Side-chain replacements in a nanobody against a DUF1871 domain-containing protein

The target was a DUF1871 domain-containing protein from Bacteroidota.

Target sequence: MTFSEKKIYDAIDLILWEDWDPIGINDNENIRDEYQGYTPLIFRLKMQGADEVKISKYLFELAWENMGMTSDMEHCRFVAHKIFEI

Starting nanobody, numbered sequentially rather than by an antibody scheme: QVQLQESGGGLVQPGGSLRLSCAASGFTLDDYVVSWVRQAPEKGLEWVSTILEVPPRGYYKDSVKGRFTVSRDNAKNTLYLQMNSLKPEDAAQYYCARINRFDKETQEPILDLRGQGTQVTVSS

A model of the two together, with the target as the first chain:
């Protein structure tokens, strides 16, 4: 992984914690790693050139699959826009 | 110009089968979470099934698990619902729909697009 790719990866990791946070736990630093398992998928989408529509869909699906429908698509679009603009 | 159009409904006997189709136009089906929902006269809108891509798997309301199968043909931009072992309680207007969110309390889908629906009637 290049230095530039690591910067993008770390930015996505932070966005998932700070902005996505579908179960509302980002005020507890003891569980900071809760969403880090999803970072590799989102990073791969970003590096493959996925648009905001695709990124938002996958954020919505991940919340559904793993955390039980705690996100909404409007929030996922907001998060996807930040990821797209990195 | 974005549109969903359902077809394949009809009248069947209990235990019968139907295959519903949902053709999408004006958008790529695979870019959205598209689900099957239904509405009976005595009930509100009820989620039935959704197909996801990550992982590629169908999800089902408990009462239809093992009887219904959701699938997608991306080349035809079409979603399907194979309905087997139909029961009188499955009778409803069936819609395919783009999901915006789910209500946290009720799990009810909040939709941003749906078709006109196709009627499924199960006579005893």

All structures and outcomes here were computed from predicted interfaces, and none was measured.

The first step was I99W in CDR3, where the isoleucine only grazed the target's F60 and M73. The variant ranked far worse than its parent, the starting design. The model could not place it confidently on the target, leaving no new contacts to interpret. Possibly the rigid indole needed more room than this spot offered.

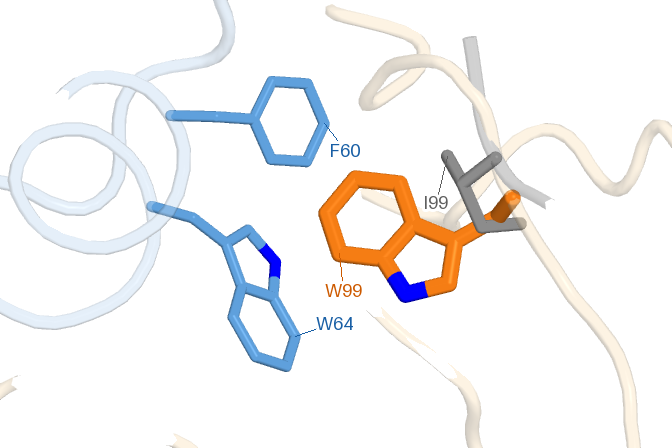
I99W near target F60 and W64, with the old side chain in gray, the new one in orange and target residues in blue. These views use one predicted model apiece and draw its polar contacts as dashes; the text follows the consensus of the predictions, so the two can differ.

L52R changed a CDR2 leucine that lay against the target's E61 and W64. By the model, this variant was far less likely to bind. It had no reliable binding orientation. Although arginine can pair with glutamate, a long, charged side chain was probably a poor substitute for a compact hydrophobic one pressed against a helix.

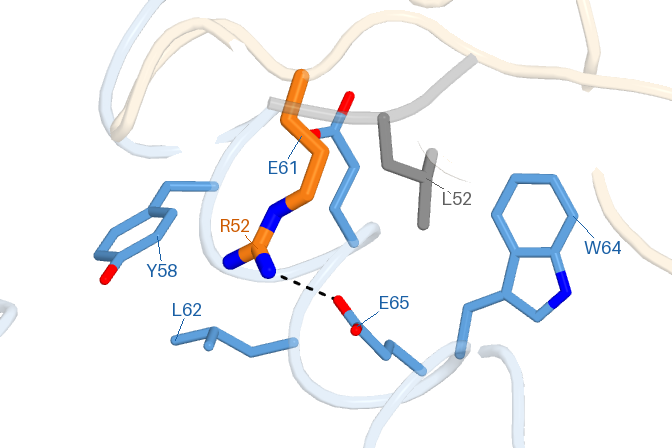
L52R with target Y58, E61, L62, W64 and E65.

Next came E53W, also in CDR2. The glutamate formed a salt bridge with target K57, touched and hydrogen-bonded to target Y58, and had a backbone hydrogen bond with target E61. The modelled interaction got weaker. Tryptophan kept the backbone bond and spread over the target's K57, F60, E61 and M73, but the salt bridge and the Y58 contacts disappeared, as did the bridge from binder D30 to target K54. The added packing apparently did not repay the lost polar interactions.

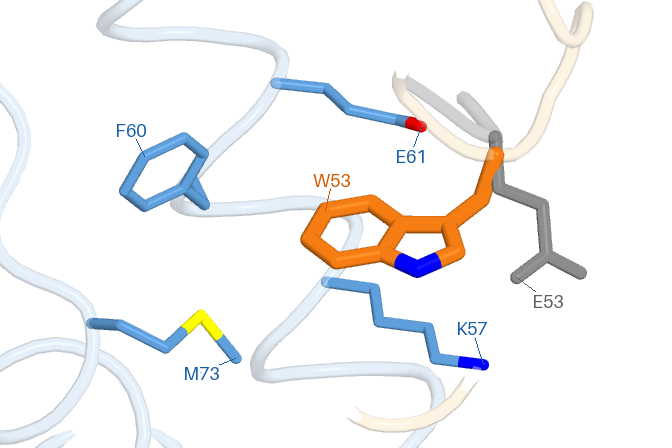
E53W with target K57, F60, E61 and M73, the old binder superimposed on the new pose.

L52W/P55L/R101L altered CDR2 and CDR3 together. In the parent, L52 met target E61 and W64, P55 met target E65, and R101 rested against target D72. The combination was far inferior by the score, and no trustworthy complex emerged. Crowding by tryptophan at position 52 was a plausible cause, but the three effects could not be separated.

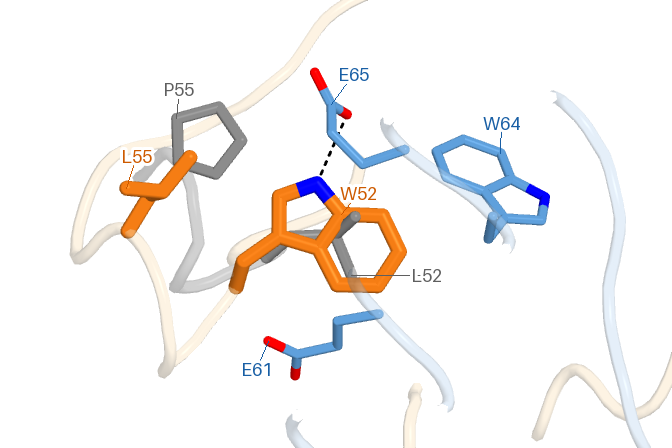
L52W and P55L beside target E61, W64 and E65.

R57N replaced the CDR2 arginine that formed a salt bridge with target E65. It was predicted to be harmless, ranking about level with the parent, which was retained. Asparagine made no lasting contact with the target. The bridge seemed dispensable in this background, perhaps because binder Y59 also held E65 through a hydrogen bond.

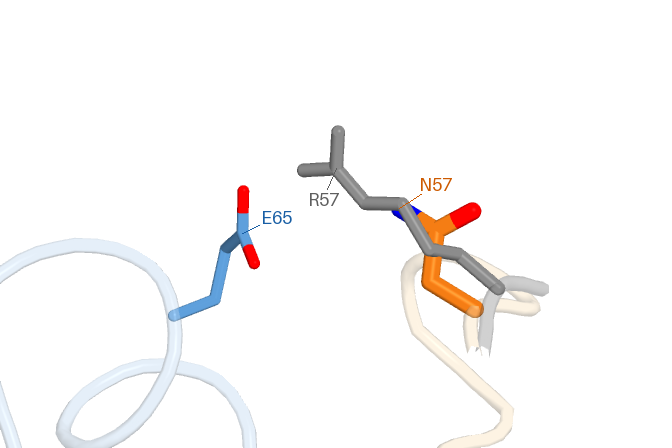
R57N and target E65.

Y59L then replaced that CDR2 tyrosine, the hydrogen-bond partner of target E65. The modelled interaction got much stronger, and the variant became the parent. Leucine gave up the bond and settled against target W64, while binder V33 gained contact with target M73 and binder V54 with target L62. Covering the indole with a nonpolar side chain was probably worth more than a hydrogen bond to a carboxylate, for which water competes well.

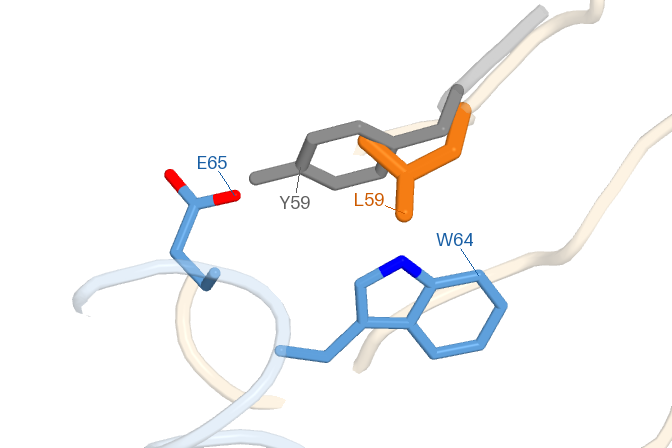
Y59L with target W64 and E65.

On the new parent, R57L again removed the arginine paired with target E65. This variant ranked worse. Leucine found no stable partner, and binder V33 lost its contact with target M73. With Y59 gone, the arginine may have mattered more as the remaining polar partner of E65, a role leucine could not fill.

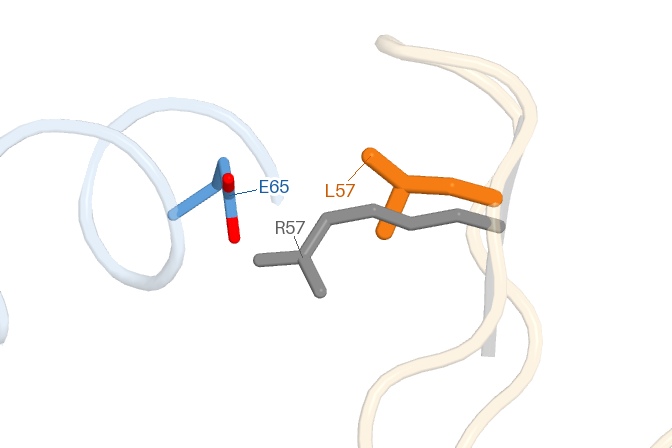
R57L and target E65.

T50W/L59F/F102K changed three binder residues that all touched target W64, two in CDR2 and one in CDR3. F102 also reached target T70. The set was predicted to be very harmful, and the model gave no dependable placement for it. Two larger rings and a new charge could have spoiled the fit around W64, though no single replacement could be blamed.

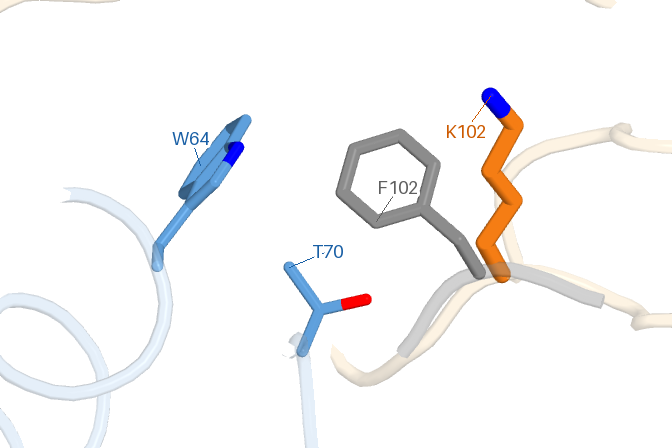
F102K near target W64 and T70, with the variant superimposed on the parent's pose.

I99F returned to the CDR3 isoleucine, which in this parent just brushed target M73. The variant was far less likely to bind, by the model. As with I99W, its position on the target was uncertain. Two aromatic replacements with the same result suggested that sparse contacts at position 99 did not mean there was space for a ring.

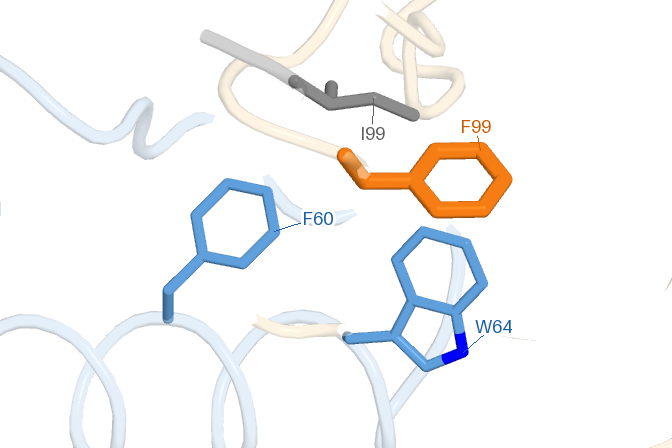
I99F with target F60 and W64.

In CDR1, Y32V shortened a tyrosine that leaned on target V53. The result was inferior by the score. Valine made only glancing contact with target K57. Binder D30 and D31 both lost their salt bridges to target K54, and D30 also lost its backbone hydrogen bond to that residue. The tyrosine may therefore have helped position the neighboring aspartates, besides making its own contact.

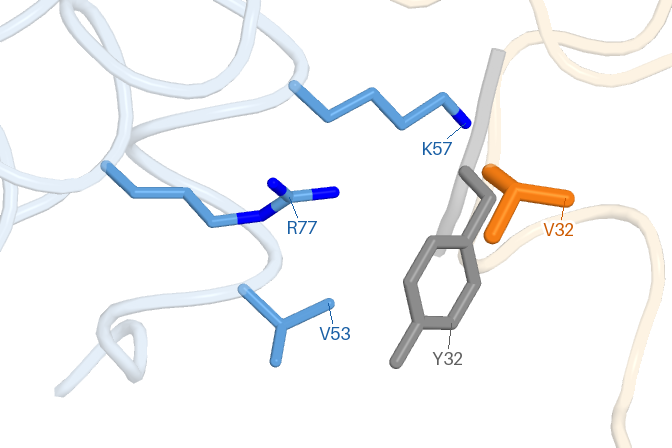
Y32V with target V53, K57 and R77.

The next step was T28A/V54L/L59Y. T28 in CDR1 had no persistent target contact, V54 in CDR2 touched target Y58 and L62 and had a backbone hydrogen bond with target E61, and L59 covered target W64. The variant ranked far worse. A28 stayed out of contact, L54 kept the Y58 and E61 interactions but lost L62, and Y59 went back to bonding with target E65. Binder D30 also lost its salt bridge to target K57. Undoing Y59L was likely a substantial part of the cost, although this step did not isolate it.

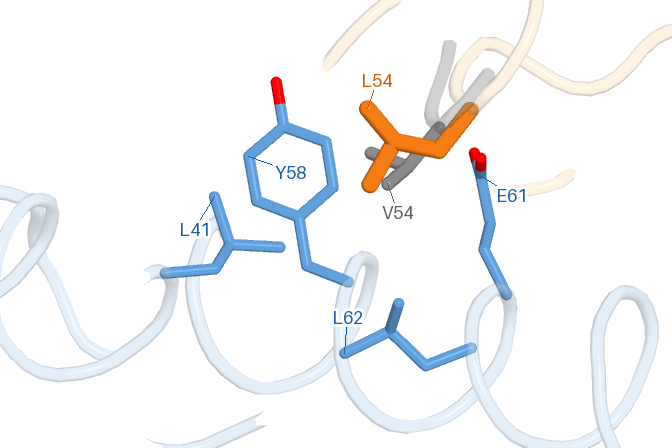
V54L, from the combined replacement, with target L41, Y58, E61 and L62.

Y32L put a different aliphatic residue in place of the tyrosine resting on target V53. The modelled interaction got much weaker. Leucine only skimmed target K57, and binder D30 lost its salt bridges to target K54 and K57 along with its backbone bond to K54. Binder V33 gained contacts with target K57 and E61. Since neither valine nor leucine could stand in for tyrosine, hydrophobicity alone seemed insufficient to keep CDR1 seated.

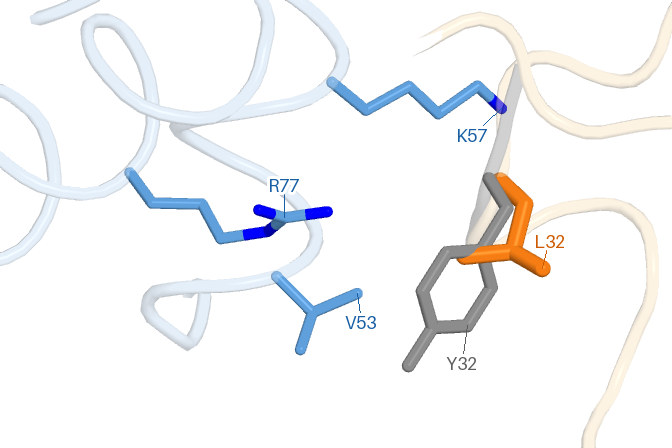
Y32L with target V53, K57 and R77.

V54H replaced the valine that sat against target Y58 and L62 and bonded through the backbone with target E61. It was predicted to be harmful. Histidine retained only the Y58 contact, and the CDR1 salt bridges to target K54 were lost too, despite some new packing elsewhere. A flat, more polar ring probably fitted this spot less well and disturbed the backbone bond.

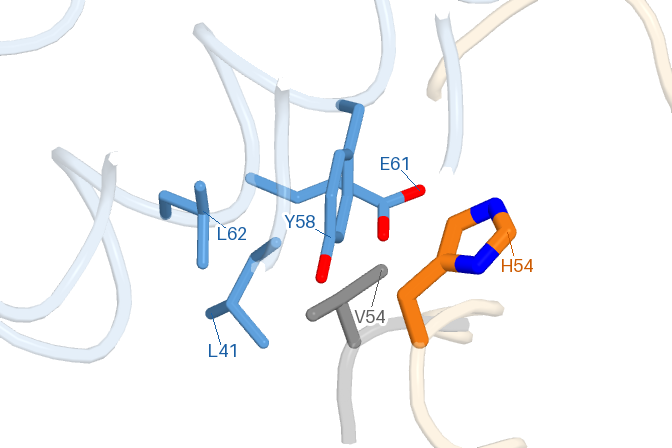
V54H among target L41, Y58, E61 and L62.

V54L was then made alone, at the same valine beside target Y58, E61 and L62. It ranked worse than the parent. Leucine preserved all of those interactions and also reached target L41, so its own contacts did not explain the result. Elsewhere, binder P55 lost target E65, and binder V33 traded target M73 for E61 and W64, hinting that the extra bulk shifted the fit.

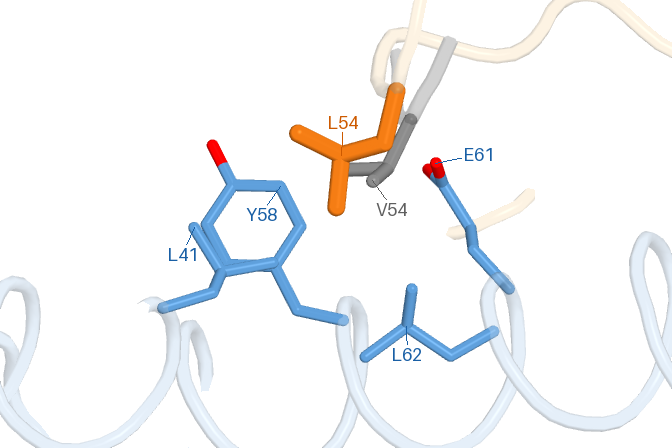
V54L alone among target L41, Y58, E61 and L62.

R101S trimmed the CDR3 arginine lying against target D72. The modelled interaction was essentially unchanged, and the parent stayed. Serine still touched D72, with some rearranged packing elsewhere, including binder F102 exchanging target T70 for M69. The arginine had shown no salt bridge to D72, which may be why its length and charge were expendable.

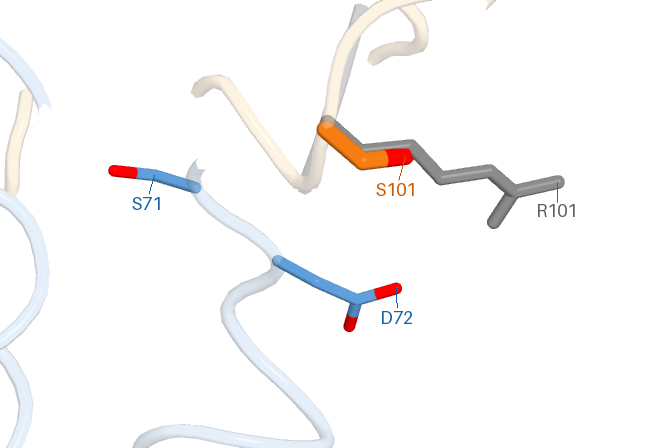
R101S beside target S71 and D72.

E53D/K104P/L111V combined one CDR2 replacement with two in CDR3. In the parent, E53 formed salt bridges with target K54 and K57, touched and hydrogen-bonded to target Y58, and had its backbone bond with target E61. K104 and L111 had no consistent target contacts. The variant was superior by the score and became the parent, carrying all three replacements forward along with Y59L.

D53 lay against K57 and kept both that salt bridge and the backbone bond, but it gave up K54 and Y58 and sat near the like charge of E61. P104 and V111 remained out of contact. New packing appeared from binder V33, W47 and I99 to target W64, M69 and F60, respectively. The local changes at position 53 did not account for the gain, which may have come from altered loop shape or seating and could not be assigned to any one replacement.

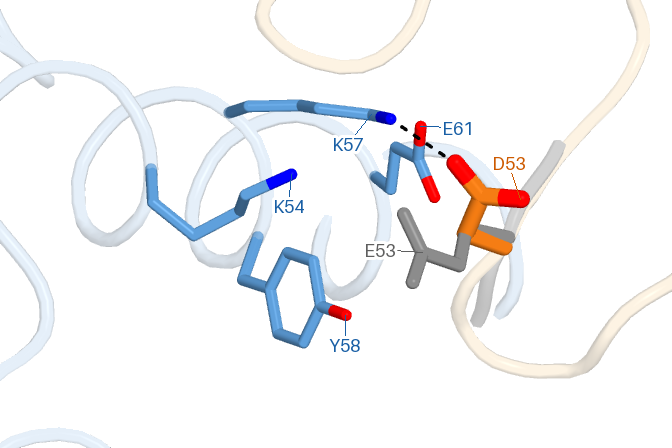
E53D with target K54, K57, Y58 and E61.

S35R/R57G/F102L involved all three CDRs. S35 lightly touched target W64, R57 paired with target E65, and F102 lay against target W64 and M69. By the model, the variant was much less likely to bind, and it had no credible bound arrangement. A bulky charge near W64, a lost salt bridge and a missing aromatic ring could each have contributed.

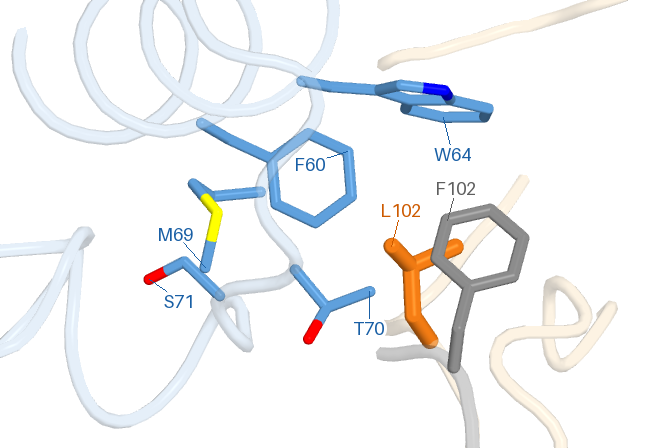
F102L with target F60, W64, M69, T70 and S71.

R57N was repeated on the current parent, where the arginine still formed its salt bridge with target E65. The modelled interaction got weaker. Asparagine again found no steady partner. Together with R57L, this suggested that the bridge mattered once binder Y59 no longer bonded to E65, although the parent had also changed at other positions since the first R57N step.

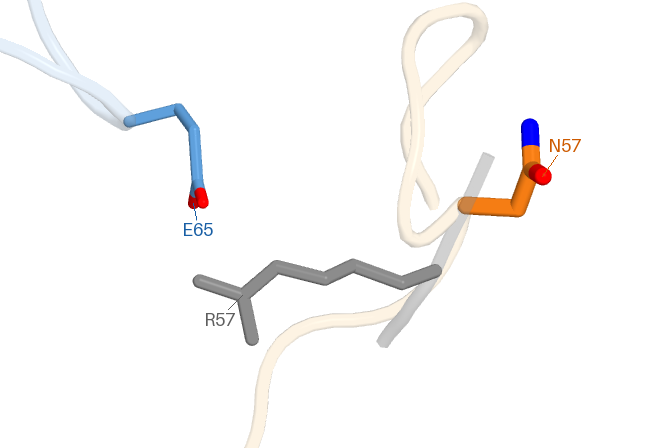
R57N in the L59-containing binder, with target E65.

I99L swapped the CDR3 isoleucine, by now resting against target F60, for its isomer. The replacement was predicted to be helpful and was kept. Leucine touched both F60 and W64 of the target. Binder V33 gained target K57 and binder F102 regained target T70, while a few other packing contacts lapsed. Moving the branch one carbon outward probably let the side chain reach both rings without the rigid bulk of phenylalanine or tryptophan.

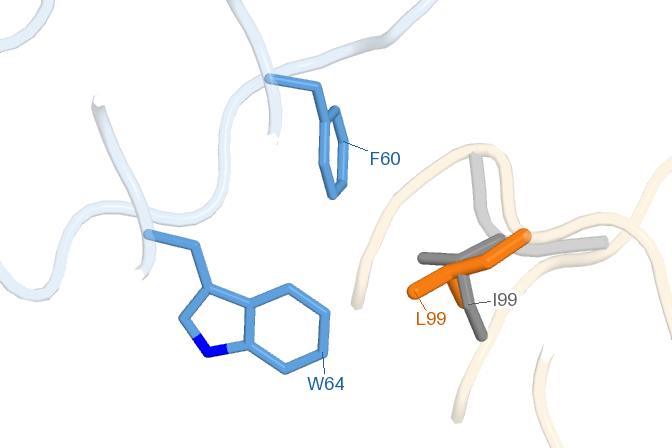
I99L with target F60 and W64.

The best design overall carried E53D/Y59L/I99L/K104P/L111V. It ranked far better than the start and had a confidently predicted interface.

Final sequence: QVQLQESGGGLVQPGGSLRLSCAASGFTLDDYVVSWVRQAPEKGLEWVSTILDVPPRGLYKDSVKGRFTVSRDNAKNTLYLQMNSLKPEDAAQYYCARLNRFDPETQEPIVDLRGQGTQVTVSS

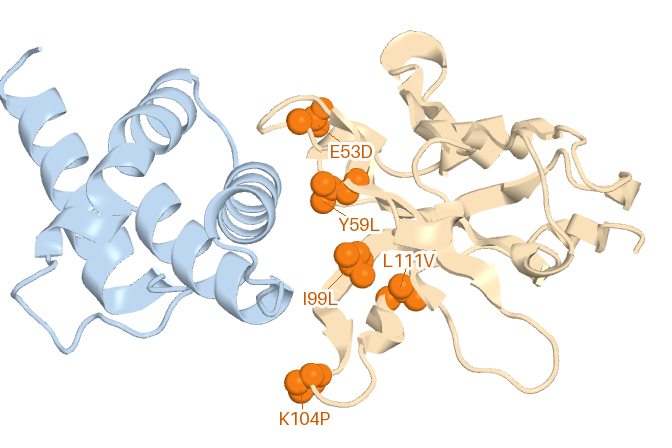
The whole final complex, with the target in pale blue, the binder in pale orange and the side chains that differ from the start as orange spheres.

Taken together, the predictions favored a close-fitting, largely nonpolar surround for target W64, supplied by binder W47, T50, L59, L99 and F102, with V33 and L99 covering target F60. Leucine at binder positions 59 and 99 had the clearest support, since each ranked better as a single replacement. Along the same target helix, binder L52 was retained, and the compact V54 outranked both larger alternatives.

Around that patch, the predictions favored complementary charges: acidic binder residues at 30, 31 and 53 facing target K54 and K57, and binder R57 facing target E65, at least once position 59 was leucine. Binder Y32 against target V53 appeared to support the CDR1 salt bridges. Backbone hydrogen bonds linked binder positions 53 and 54 to target E61 and binder N100 to target M73, whereas position 101 tolerated serine.

The predictions argued against aromatic rings at binder position 99, arginine at 52, tryptophan at 53, extra bulk at 54, valine or leucine at 32, and combinations that brought bulk and charge near target W64. By the model, this target preferred moderately sized hydrophobic side chains fitted against its aromatic rings, with the flanking charges still paired.